Designing a minibinder against a RelE/ParE family toxin

Target, a type II toxin-antitoxin system RelE/ParE family toxin from Pasteurellaceae: MNKISKRSLNFSVRALTELEDILTSVGEYTNSARSVAKLRSLFFEKFDFISEFPKAYKVQSDGSRYAFCQRYRIVYEYNEVENNVFILTVLHSLKKYP

Starting binder, 80 residues: SNEEVVRTLQRLLDRVEKEKLSSREFKEVARAIIRAIGKPHPIVDTLLNDPIELPAMREMLIFVLKNLIEEYRKMIARAQ

Structure prediction before any mutation:
């Protein structure tokens, strides 16, 4: 069994695909490796925050929680019993979920 | 001075730990931290800009205050 004291954080296949699509699209739109690197850094910073404070955001009626990074929403669940965070999807914050 | 920052941060920590604060009062503490250290802090910025739940605001501020106080005390010790 895992001995790690901090929360485990895992990604769905959907969330990984969406994250890479976002970063690729930003790279194409801006033609700027620096802009992509900055956005990637901001996403990782937010994932670290969620790992440290998984209950910071209100739980929605479907059990998910919404964190925010730039114009994007990170949809996740926190399993308190297993002490893990599961990133379900990443989408533009103006889009409806699910 | 670093000593004045520590005194301010310690007063804020005492308040957060001892009092039952509203959301507005937690945000006042967050802004006071930024004024005291003179630079932004990612966890404080999140508290101010995101819809953070009240118990988490308290947890976040205690975490930040304790870490900053420790950081500033190390700076004071090294200057001696």
């Amino acid at each position: 069994m895992n001995k790690i004291s901090k929360r485990s954080l895992n990604f769905s296949v959907r969330a990984l695909t969406e994250l890479e699509d976002i970063l690729t699209s930003v790279g194409e739109y801006t033609n700027s490796a620096r802009s992509v690197a900055k956005l990637r850094s901001l996403f990782f910073e937010k994932f670290d925050f969620i790992s440290e404070f998984p209950k910071a955001y209100k739980v929605q009626s479907d059990g998910s929680r919404y964190a925010f990074c730039q114009r994007y929403r990170i949809v996740y669940e926190y399993n308190e019993v297993e002490n893990n965070v599961f990133i379900l999807t990443v989408l533009h914050s103006l889009k409806k979920y699910p | 001075s670093n000593e004045e920052v520590v005194r301010t941060l310690q007063r804020l920590l005492d308040r957060v730990e001892k009092e039952k604060l509203s959301s507005r009062e937690f945000k006042e503490v967050a802004r006071a931290i930024i004024r005291a250290i003179g630079k932004p802090h990612p966890i404080v910025d999140t508290l101010l800009n995101d819809p953070i739940e009240l118990p988490a605001m308290r947890e976040m501020l205690i975490f930040v205050l304790k870490n900053l106080i420790e950081e500033y005390r190390k700076m004071i010790a090294r200057a001696q």

The site on the target includes a helix carrying Lys46, Phe49 and Glu52, and the following loop, from Phe53 to Lys58. Phe68 lies on a nearby strand. The surface thus offers aromatic rings, charged side chains and exposed backbone.

At the start, helix 3 of the binder sets Ile43 against target Phe53 and Thr46 against target Phe49. The binder loop from Asp50 to Glu53 meets the target loop, Lys46 and Phe68, while helix 4 contributes binder Ala56, Glu59, Met60 and Phe63. Each design is compared with the baseline, meaning the best design so far. All structures and binding outcomes here are computed rather than measured.

1. The D50L design, set against the baseline, is predicted to bind far more weakly. Binder Asp50 sits in the loop, where it forms a salt bridge with target Lys46 and both hydrogen-bonds to and rests against target Tyr57. Leucine is similar in shape but can make neither polar interaction, which probably explains the loss. The mutant has no reliable modeled placement.

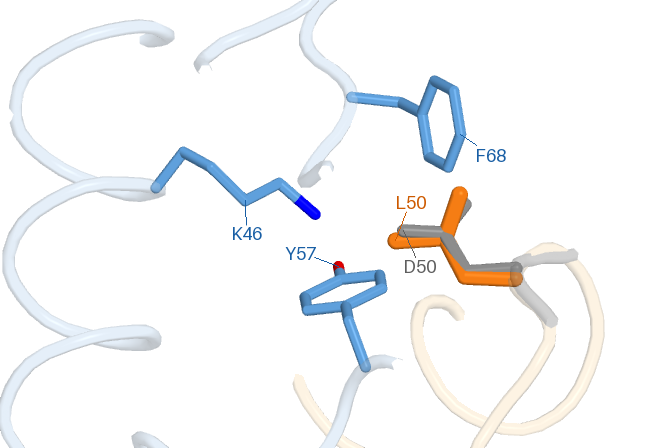
D50L overlaid on the baseline pose, with the old side chain gray, the new one orange, and target Lys46, Tyr57 and Phe68 blue. Only one of the repeated predictions is pictured each time, with dashes for its possible hydrogen bonds; only those that persist from model to model count as bonds in the text.

2. Next comes E53Q, and predicted binding worsens sharply. In the binder loop, Glu53 makes a backbone-to-backbone hydrogen bond with target Ala56 and lies against target Lys58. Glutamine keeps the length and the backbone groups but removes the charge. With no dependable structure for this complex, the contacts do not explain so large an effect.

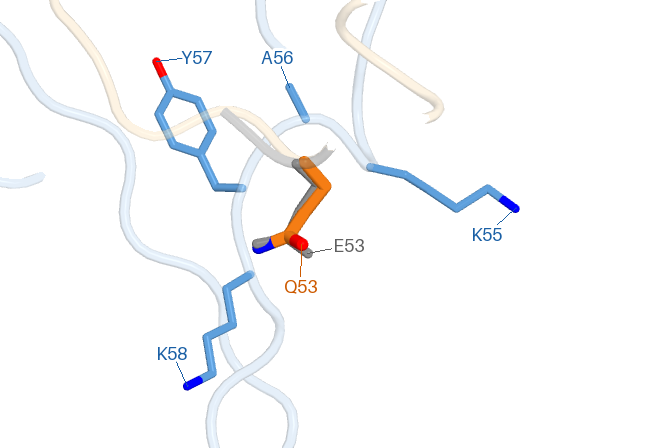
E53Q overlaid on the baseline pose, beside target Lys55, Ala56, Tyr57 and Lys58.

3. Modeling A56G against the target places it far below the baseline. Binder Ala56, in helix 4, touches the target's own Ala56. Glycine removes the methyl group and makes a helix more flexible. Either could contribute, though the mutant's position on the target is too uncertain to tell.

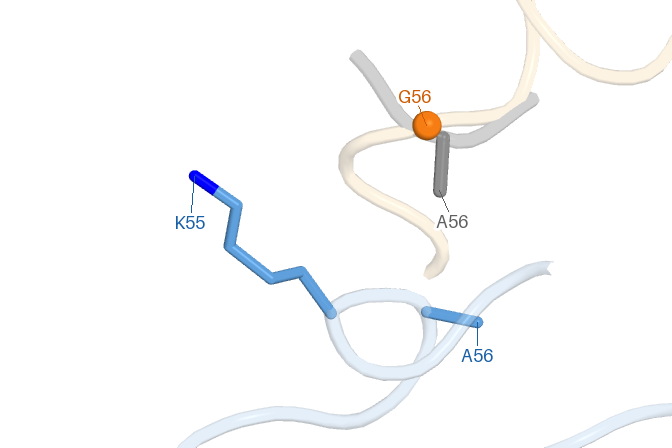
A56G overlaid on the baseline pose, beside target Lys55 and Ala56.

4. The prediction for D50S, I52V and A56T together is a large affinity loss. In the binder loop, serine lacks the charge that pairs Asp50 with target Lys46, and valine is shorter than Ile52, which covers target Ala56 and Tyr57. Threonine adds a branched side chain where helix 4 meets target Ala56. No clear binding mode emerges, and the three effects cannot be separated.

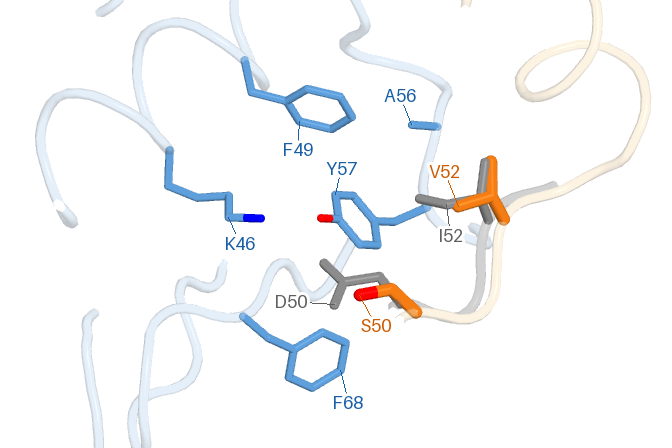
D50S and I52V overlaid on the baseline pose, among target Lys46, Phe49, Ala56, Tyr57 and Phe68.

5. Modeled in this case are A56N, E59I and F63I, which appear to impair binding severely. All lie in binder helix 4, where Ala56 meets target Ala56, Glu59 meets target Phe53, and Phe63 meets target Glu52 and Phe53. The new contacts cannot be assigned. Losing an aromatic ring or enlarging the alanine may be costly, but neither is isolated here.

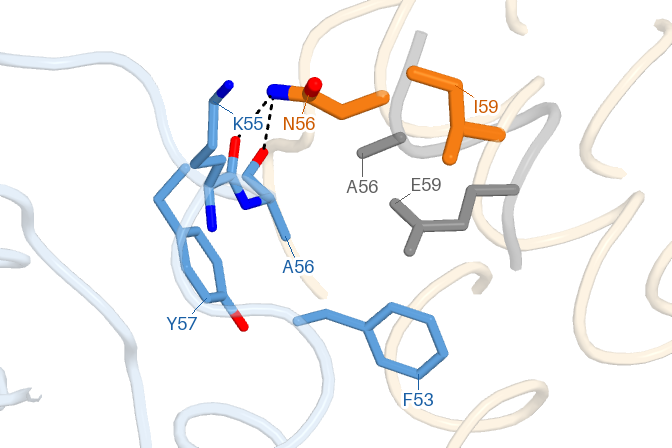
A56N and E59I with target Phe53, Lys55, Ala56 and Tyr57.

6. With E59D on the binder, predicted affinity increases relative to the baseline. Glu59 in helix 4 leans on target Phe53, whereas the shorter aspartate only grazes it. Binder Glu53 also gains contact with target Tyr57. One reading is that drawing a carboxylate back from a nonpolar ring lets the nearby loop settle closer. E59D is carried forward in the new baseline.

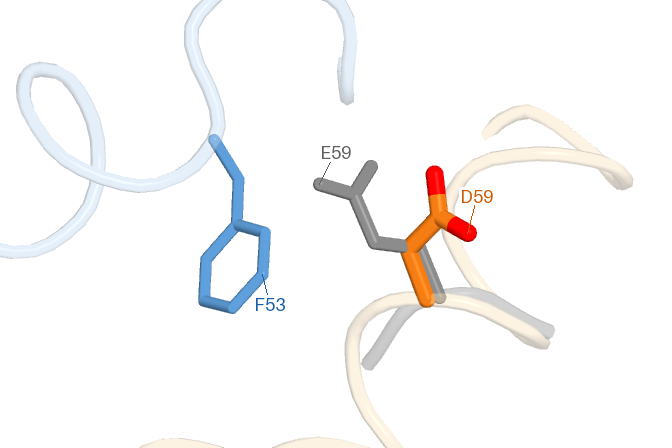
E59D beside target Phe53.

7. The K39R design and the baseline are predicted to bind about equally well. Neither lysine nor arginine at this binder loop position keeps any lasting contact with the target, and both are positive, so little change is expected. The baseline retains Lys39.

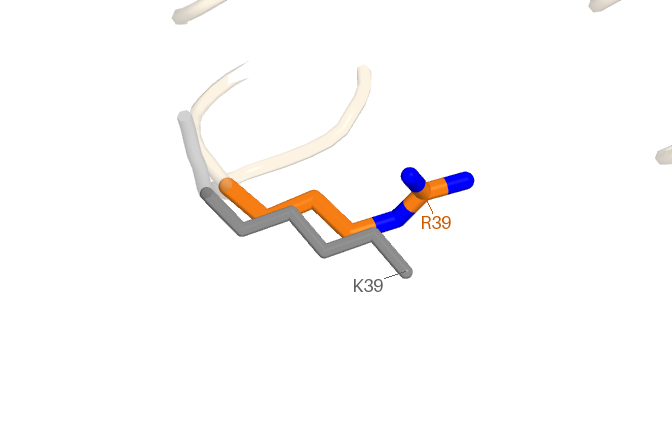
K39R, with no target residue near enough to draw.

8. Here the mutation is E53L, and computed binding worsens greatly. Binder Glu53 now lies along target Ala56, Tyr57 and Lys58, with its backbone bonded to that of Ala56. Leucine could in principle keep this bond, but its nonpolar side chain may be a poor neighbor for exposed backbone and a lysine. No trustworthy pose is available to check this.

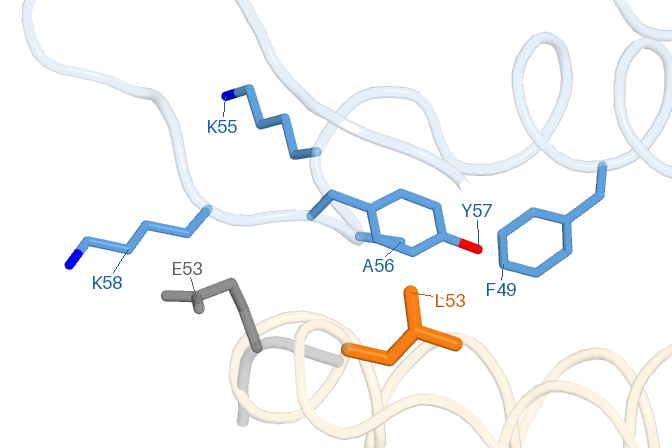
E53L overlaid on the baseline pose, near target Phe49 and Lys55 through Lys58.

9. Modeling E53Q, M60A and N67D together places the design above the baseline. Binder Gln53 keeps the backbone bond to target Ala56 and adds hydrogen bonds to the backbone of target Lys55 and Tyr57. In helix 4, Met60 covers target Phe49 and Phe53, while Ala60 reaches only Phe53. Asp67 just brushes target Lys3, where Asn67 has no regular partner. Elsewhere, binder Leu47 and Ile52 gain contact with target Phe49, and binder Pro42 with target Glu45.

An amide can donate hydrogen bonds that a carboxylate cannot, and trimming the methionine may let its neighbors close around Phe49. Yet E53Q alone fares badly in design 2, so its effect seems to depend on context, and no single mutation earns the credit. All three join E59D in the new baseline.

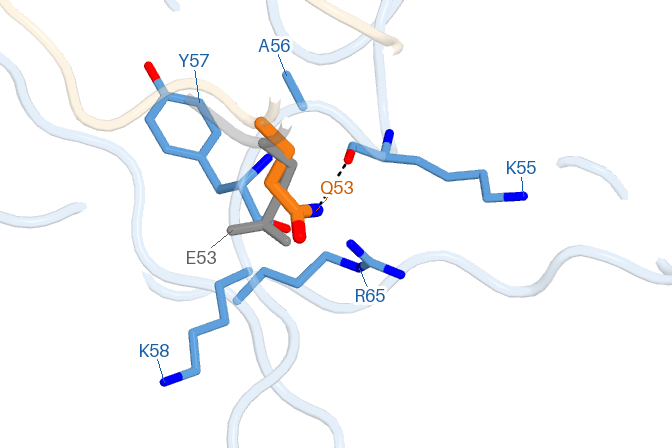
E53Q with target Lys55, Ala56, Tyr57, Lys58 and Arg65.

10. For K66P, the prediction is a loss of affinity. Neither residue at this helix 4 position steadily touches the target. Even so, binder Gln53 loses its hydrogen bond to the backbone of target Tyr57, while binder Asp50 gains contact with target Phe68. Proline lacks the backbone NH that a helix needs, so a distortion may spread to the interface.

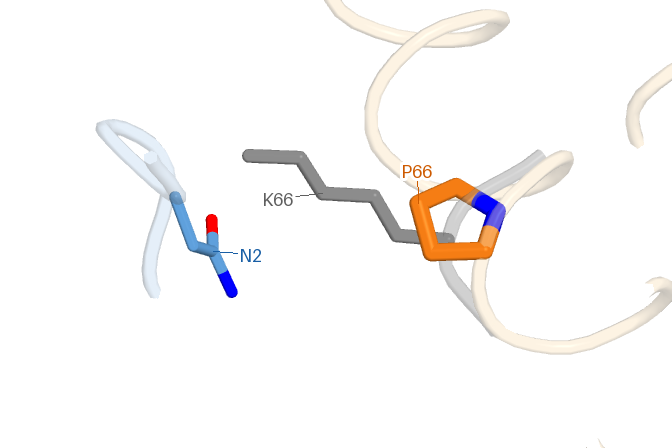
K66P with target Asn2.

11. This model combines P51R, A56R and F63Y, which appear to weaken binding drastically. In the baseline, binder loop residue Pro51 rests on target Phe68. In helix 4, Ala56 meets target Ala56, and Phe63 now spans target Lys3, Ile4, Glu52 and Phe53. Two compact side chains become long and charged, and the ring gains a hydroxyl. Any of these could disturb the fit, and no convincing complex is found.

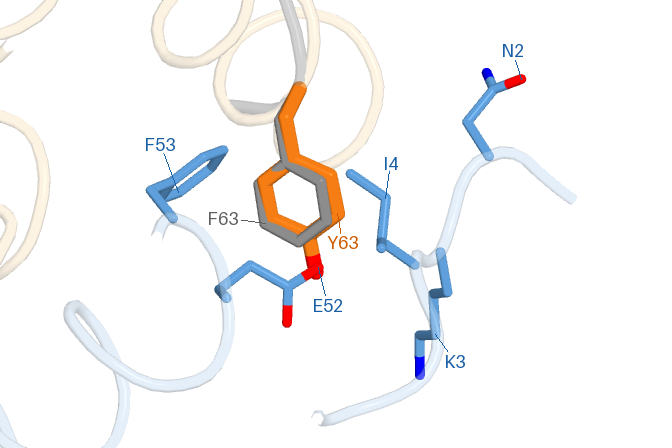
F63Y overlaid on the baseline pose, among target Asn2, Lys3, Ile4, Glu52 and Phe53.

12. With T46V, L47F and K66N on the binder, computed affinity falls far below the baseline. In helix 3, Thr46 hydrogen-bonds to target Lys46 and touches target Phe49. Valine touches both but has no hydroxyl for the bond. Phe47 loses the contact that Leu47 makes with target Phe49, and position 66 stays off the interface. Binder Pro42 also leaves target Glu45, and binder Gln53 loses its bonds to the backbone of target Lys55 and Tyr57. Together the mutations seem to shift how the binder sits.

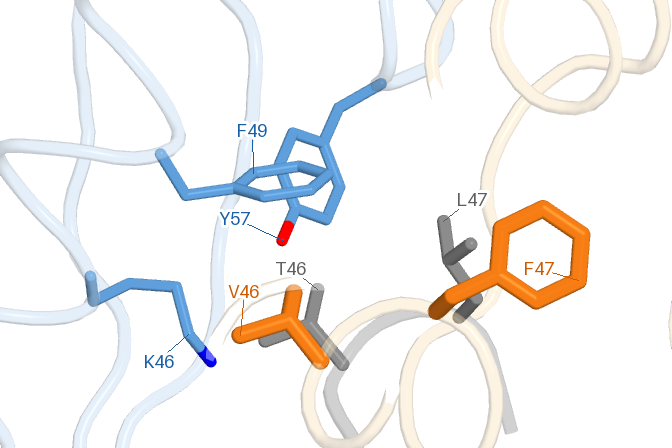
T46V and L47F with target Lys46, Phe49 and Tyr57.

13. Compared with the baseline, the L47M, A60K and K66R design is expected to bind much more weakly. Binder Leu47 and Ala60 lie against target Phe49 and Phe53, respectively, while Lys66 has no steady partner. A long, charged lysine in alanine's place beside an aromatic ring is a plausible cause, but the pose is unresolved and the other mutations may contribute.

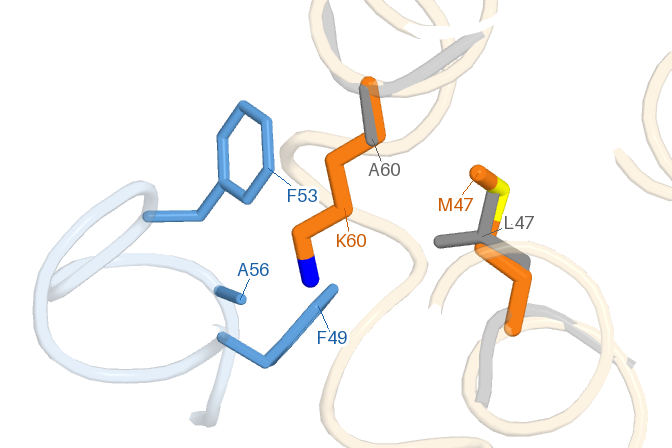
A60K and L47M overlaid on the baseline pose, near target Phe49, Phe53 and Ala56.

14. We turn to I43F, for which predicted binding worsens steeply. Binder Ile43, in helix 3, contacts target Phe49 in the current baseline. Phenylalanine is also hydrophobic, but its broad, rigid ring may not fit the same space. Crowding remains an inference, since the mutant cannot be positioned with confidence.

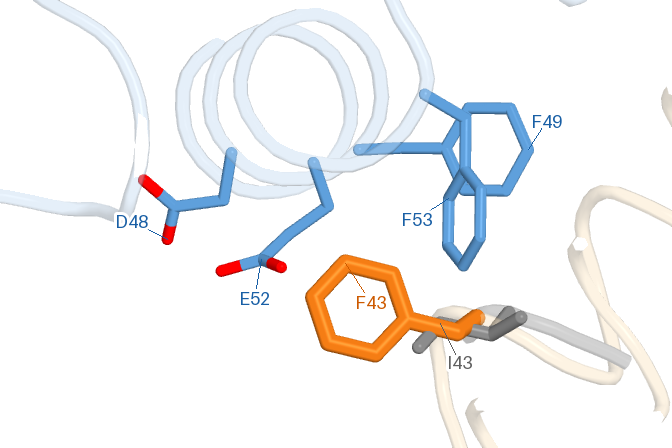
I43F with target Asp48, Phe49, Glu52 and Phe53.

15. Computation places the combination of I52R, F63S and D67Y far below the baseline. Arginine puts a charge where binder loop residue Ile52 nestles among target Phe49, Ala56 and Tyr57. In helix 4, serine removes the ring that reaches target Lys3, Ile4, Glu52 and Phe53, and tyrosine adds bulk where Asp67 skims target Lys3. Lost hydrophobic packing is a reasonable guess, although the new arrangement is uncertain.

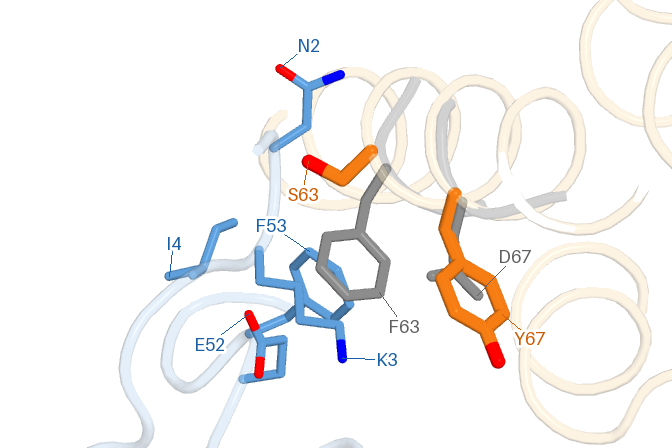
F63S and D67Y overlaid on the baseline pose, near target Lys3, Ile4, Glu52 and Phe53.

16. The forecast for I43P is lower affinity. Where binder Ile43 sits against target Phe49, proline hardly reaches it. Its side chain folds back onto the backbone, offering less nonpolar surface and perhaps altering helix 3. The penalty is milder than for phenylalanine, suggesting that this position tolerates extra bulk even less than a shorter reach.

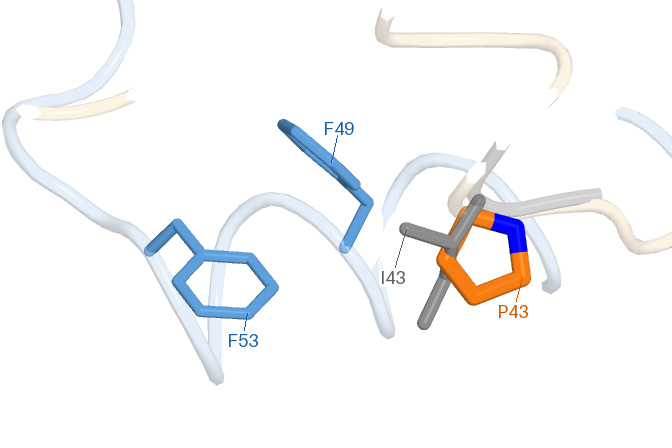
I43P with target Phe49 and Phe53.

17. Modeled here are D50P, A56N and K66I, and they appear to impair binding heavily. Proline cannot reproduce the bonds from binder loop residue Asp50 to target Lys46 and Tyr57. In helix 4, asparagine brings a larger, polar group toward target Ala56, and isoleucine replaces a lysine outside the interface. No credible pose results. The loss agrees with design 1, though it cannot be assigned to position 50 alone.

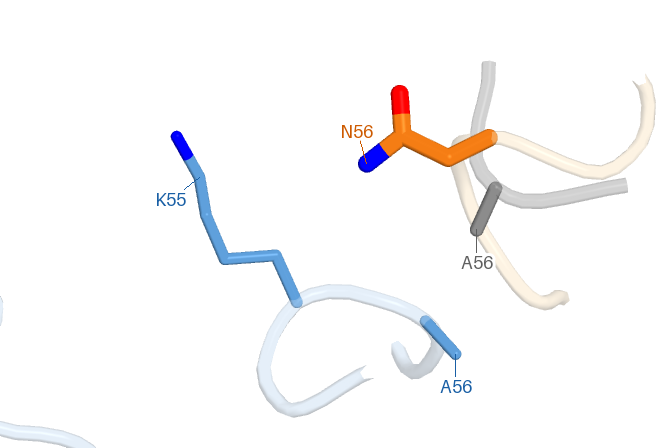
A56N overlaid on the baseline pose, beside target Lys55 and Ala56.

18. With A56F on the binder, modeled affinity decreases relative to the baseline. The new ring on helix 4 keeps the contact with target Ala56 and adds target Lys55, so the contacts alone do not explain the decline. Since glycine also fares poorly here, alanine may offer a suitable size for the gap between binder helix and target loop.

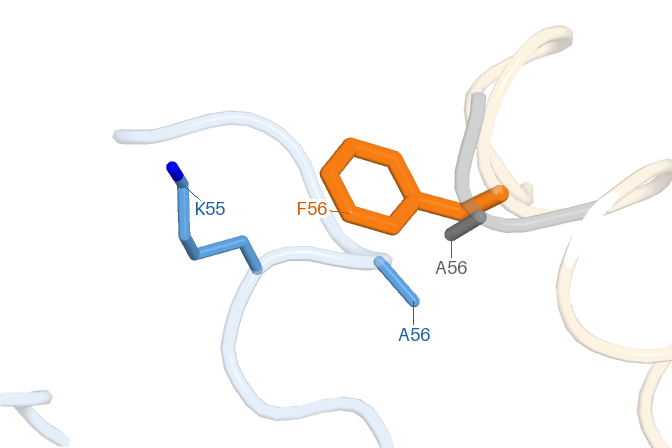
A56F with target Lys55 and Ala56.

19. Against the baseline, the D50T, Q53M and A60G design is predicted to bind far more weakly. In the binder loop, threonine cannot form the salt bridge to target Lys46, and methionine has no amide to bond with the backbone of target Lys55 and Tyr57. In helix 4, glycine removes the methyl group facing target Phe53. The modeled complex is ill defined, and each mutation's share is unknown.

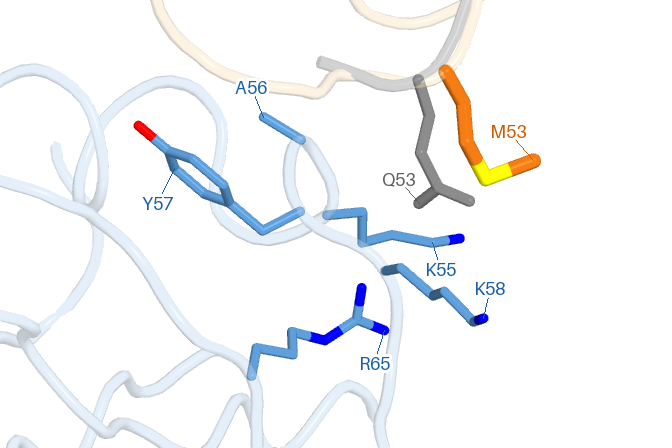
Q53M overlaid on the baseline pose, near target Lys55 through Lys58 and Arg65.

The best overall is design 9, which carries E53Q, E59D, M60A and N67D. Its interface is modeled with confidence, and it is predicted to bind far better than the start.

Final binder: SNEEVVRTLQRLLDRVEKEKLSSREFKEVARAIIRAIGKPHPIVDTLLNDPIQLPAMRDALIFVLKDLIEEYRKMIARAQ

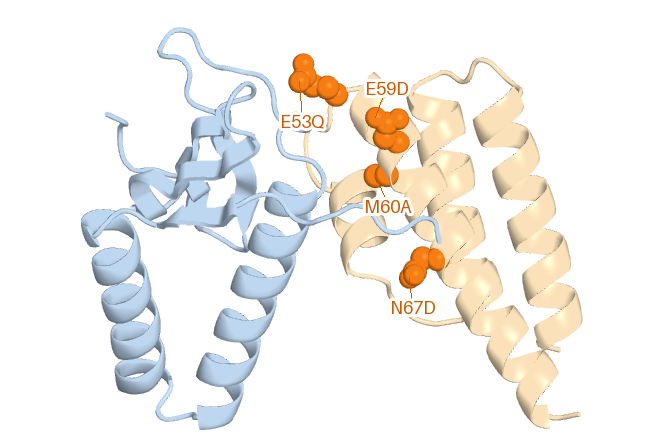
The final complex, with the target pale blue, the binder pale orange, and side chains that differ from the start as orange spheres.

For this target, the predictions favor a binder loop that combines polar bonds with close packing. Binder Asp50 supplies a carboxylate for target Lys46 and Tyr57. Gln53 supplies an amide for the target loop's backbone, though it is favored only in company with Asp59, Ala60 and Asp67. Between positions 50 and 53, nonpolar Pro51 meets target Phe68, and Ile52 meets target Phe49, Ala56 and Tyr57.

On the helices, the predictions favor side chains sized to fit around the target's rings. Binder Ile43 and Leu47 give aliphatic cover to target Phe49, Thr46 offers a hydroxyl to target Lys46, and Pro42 rests on target Glu45. Helix 4 does best with alanine at 56 and 60, the shorter acid at 59, and Phe63 reaching from target Phe53 to Lys3 and Ile4.

The predictions argue against losing the acid at binder position 50, placing a nonpolar residue at 53, enlarging 43, shrinking or enlarging 56, and putting proline at 43 or 66. Positive charges at 51, 52, 56 and 60 also look unfavorable, although that evidence comes only from combined mutations.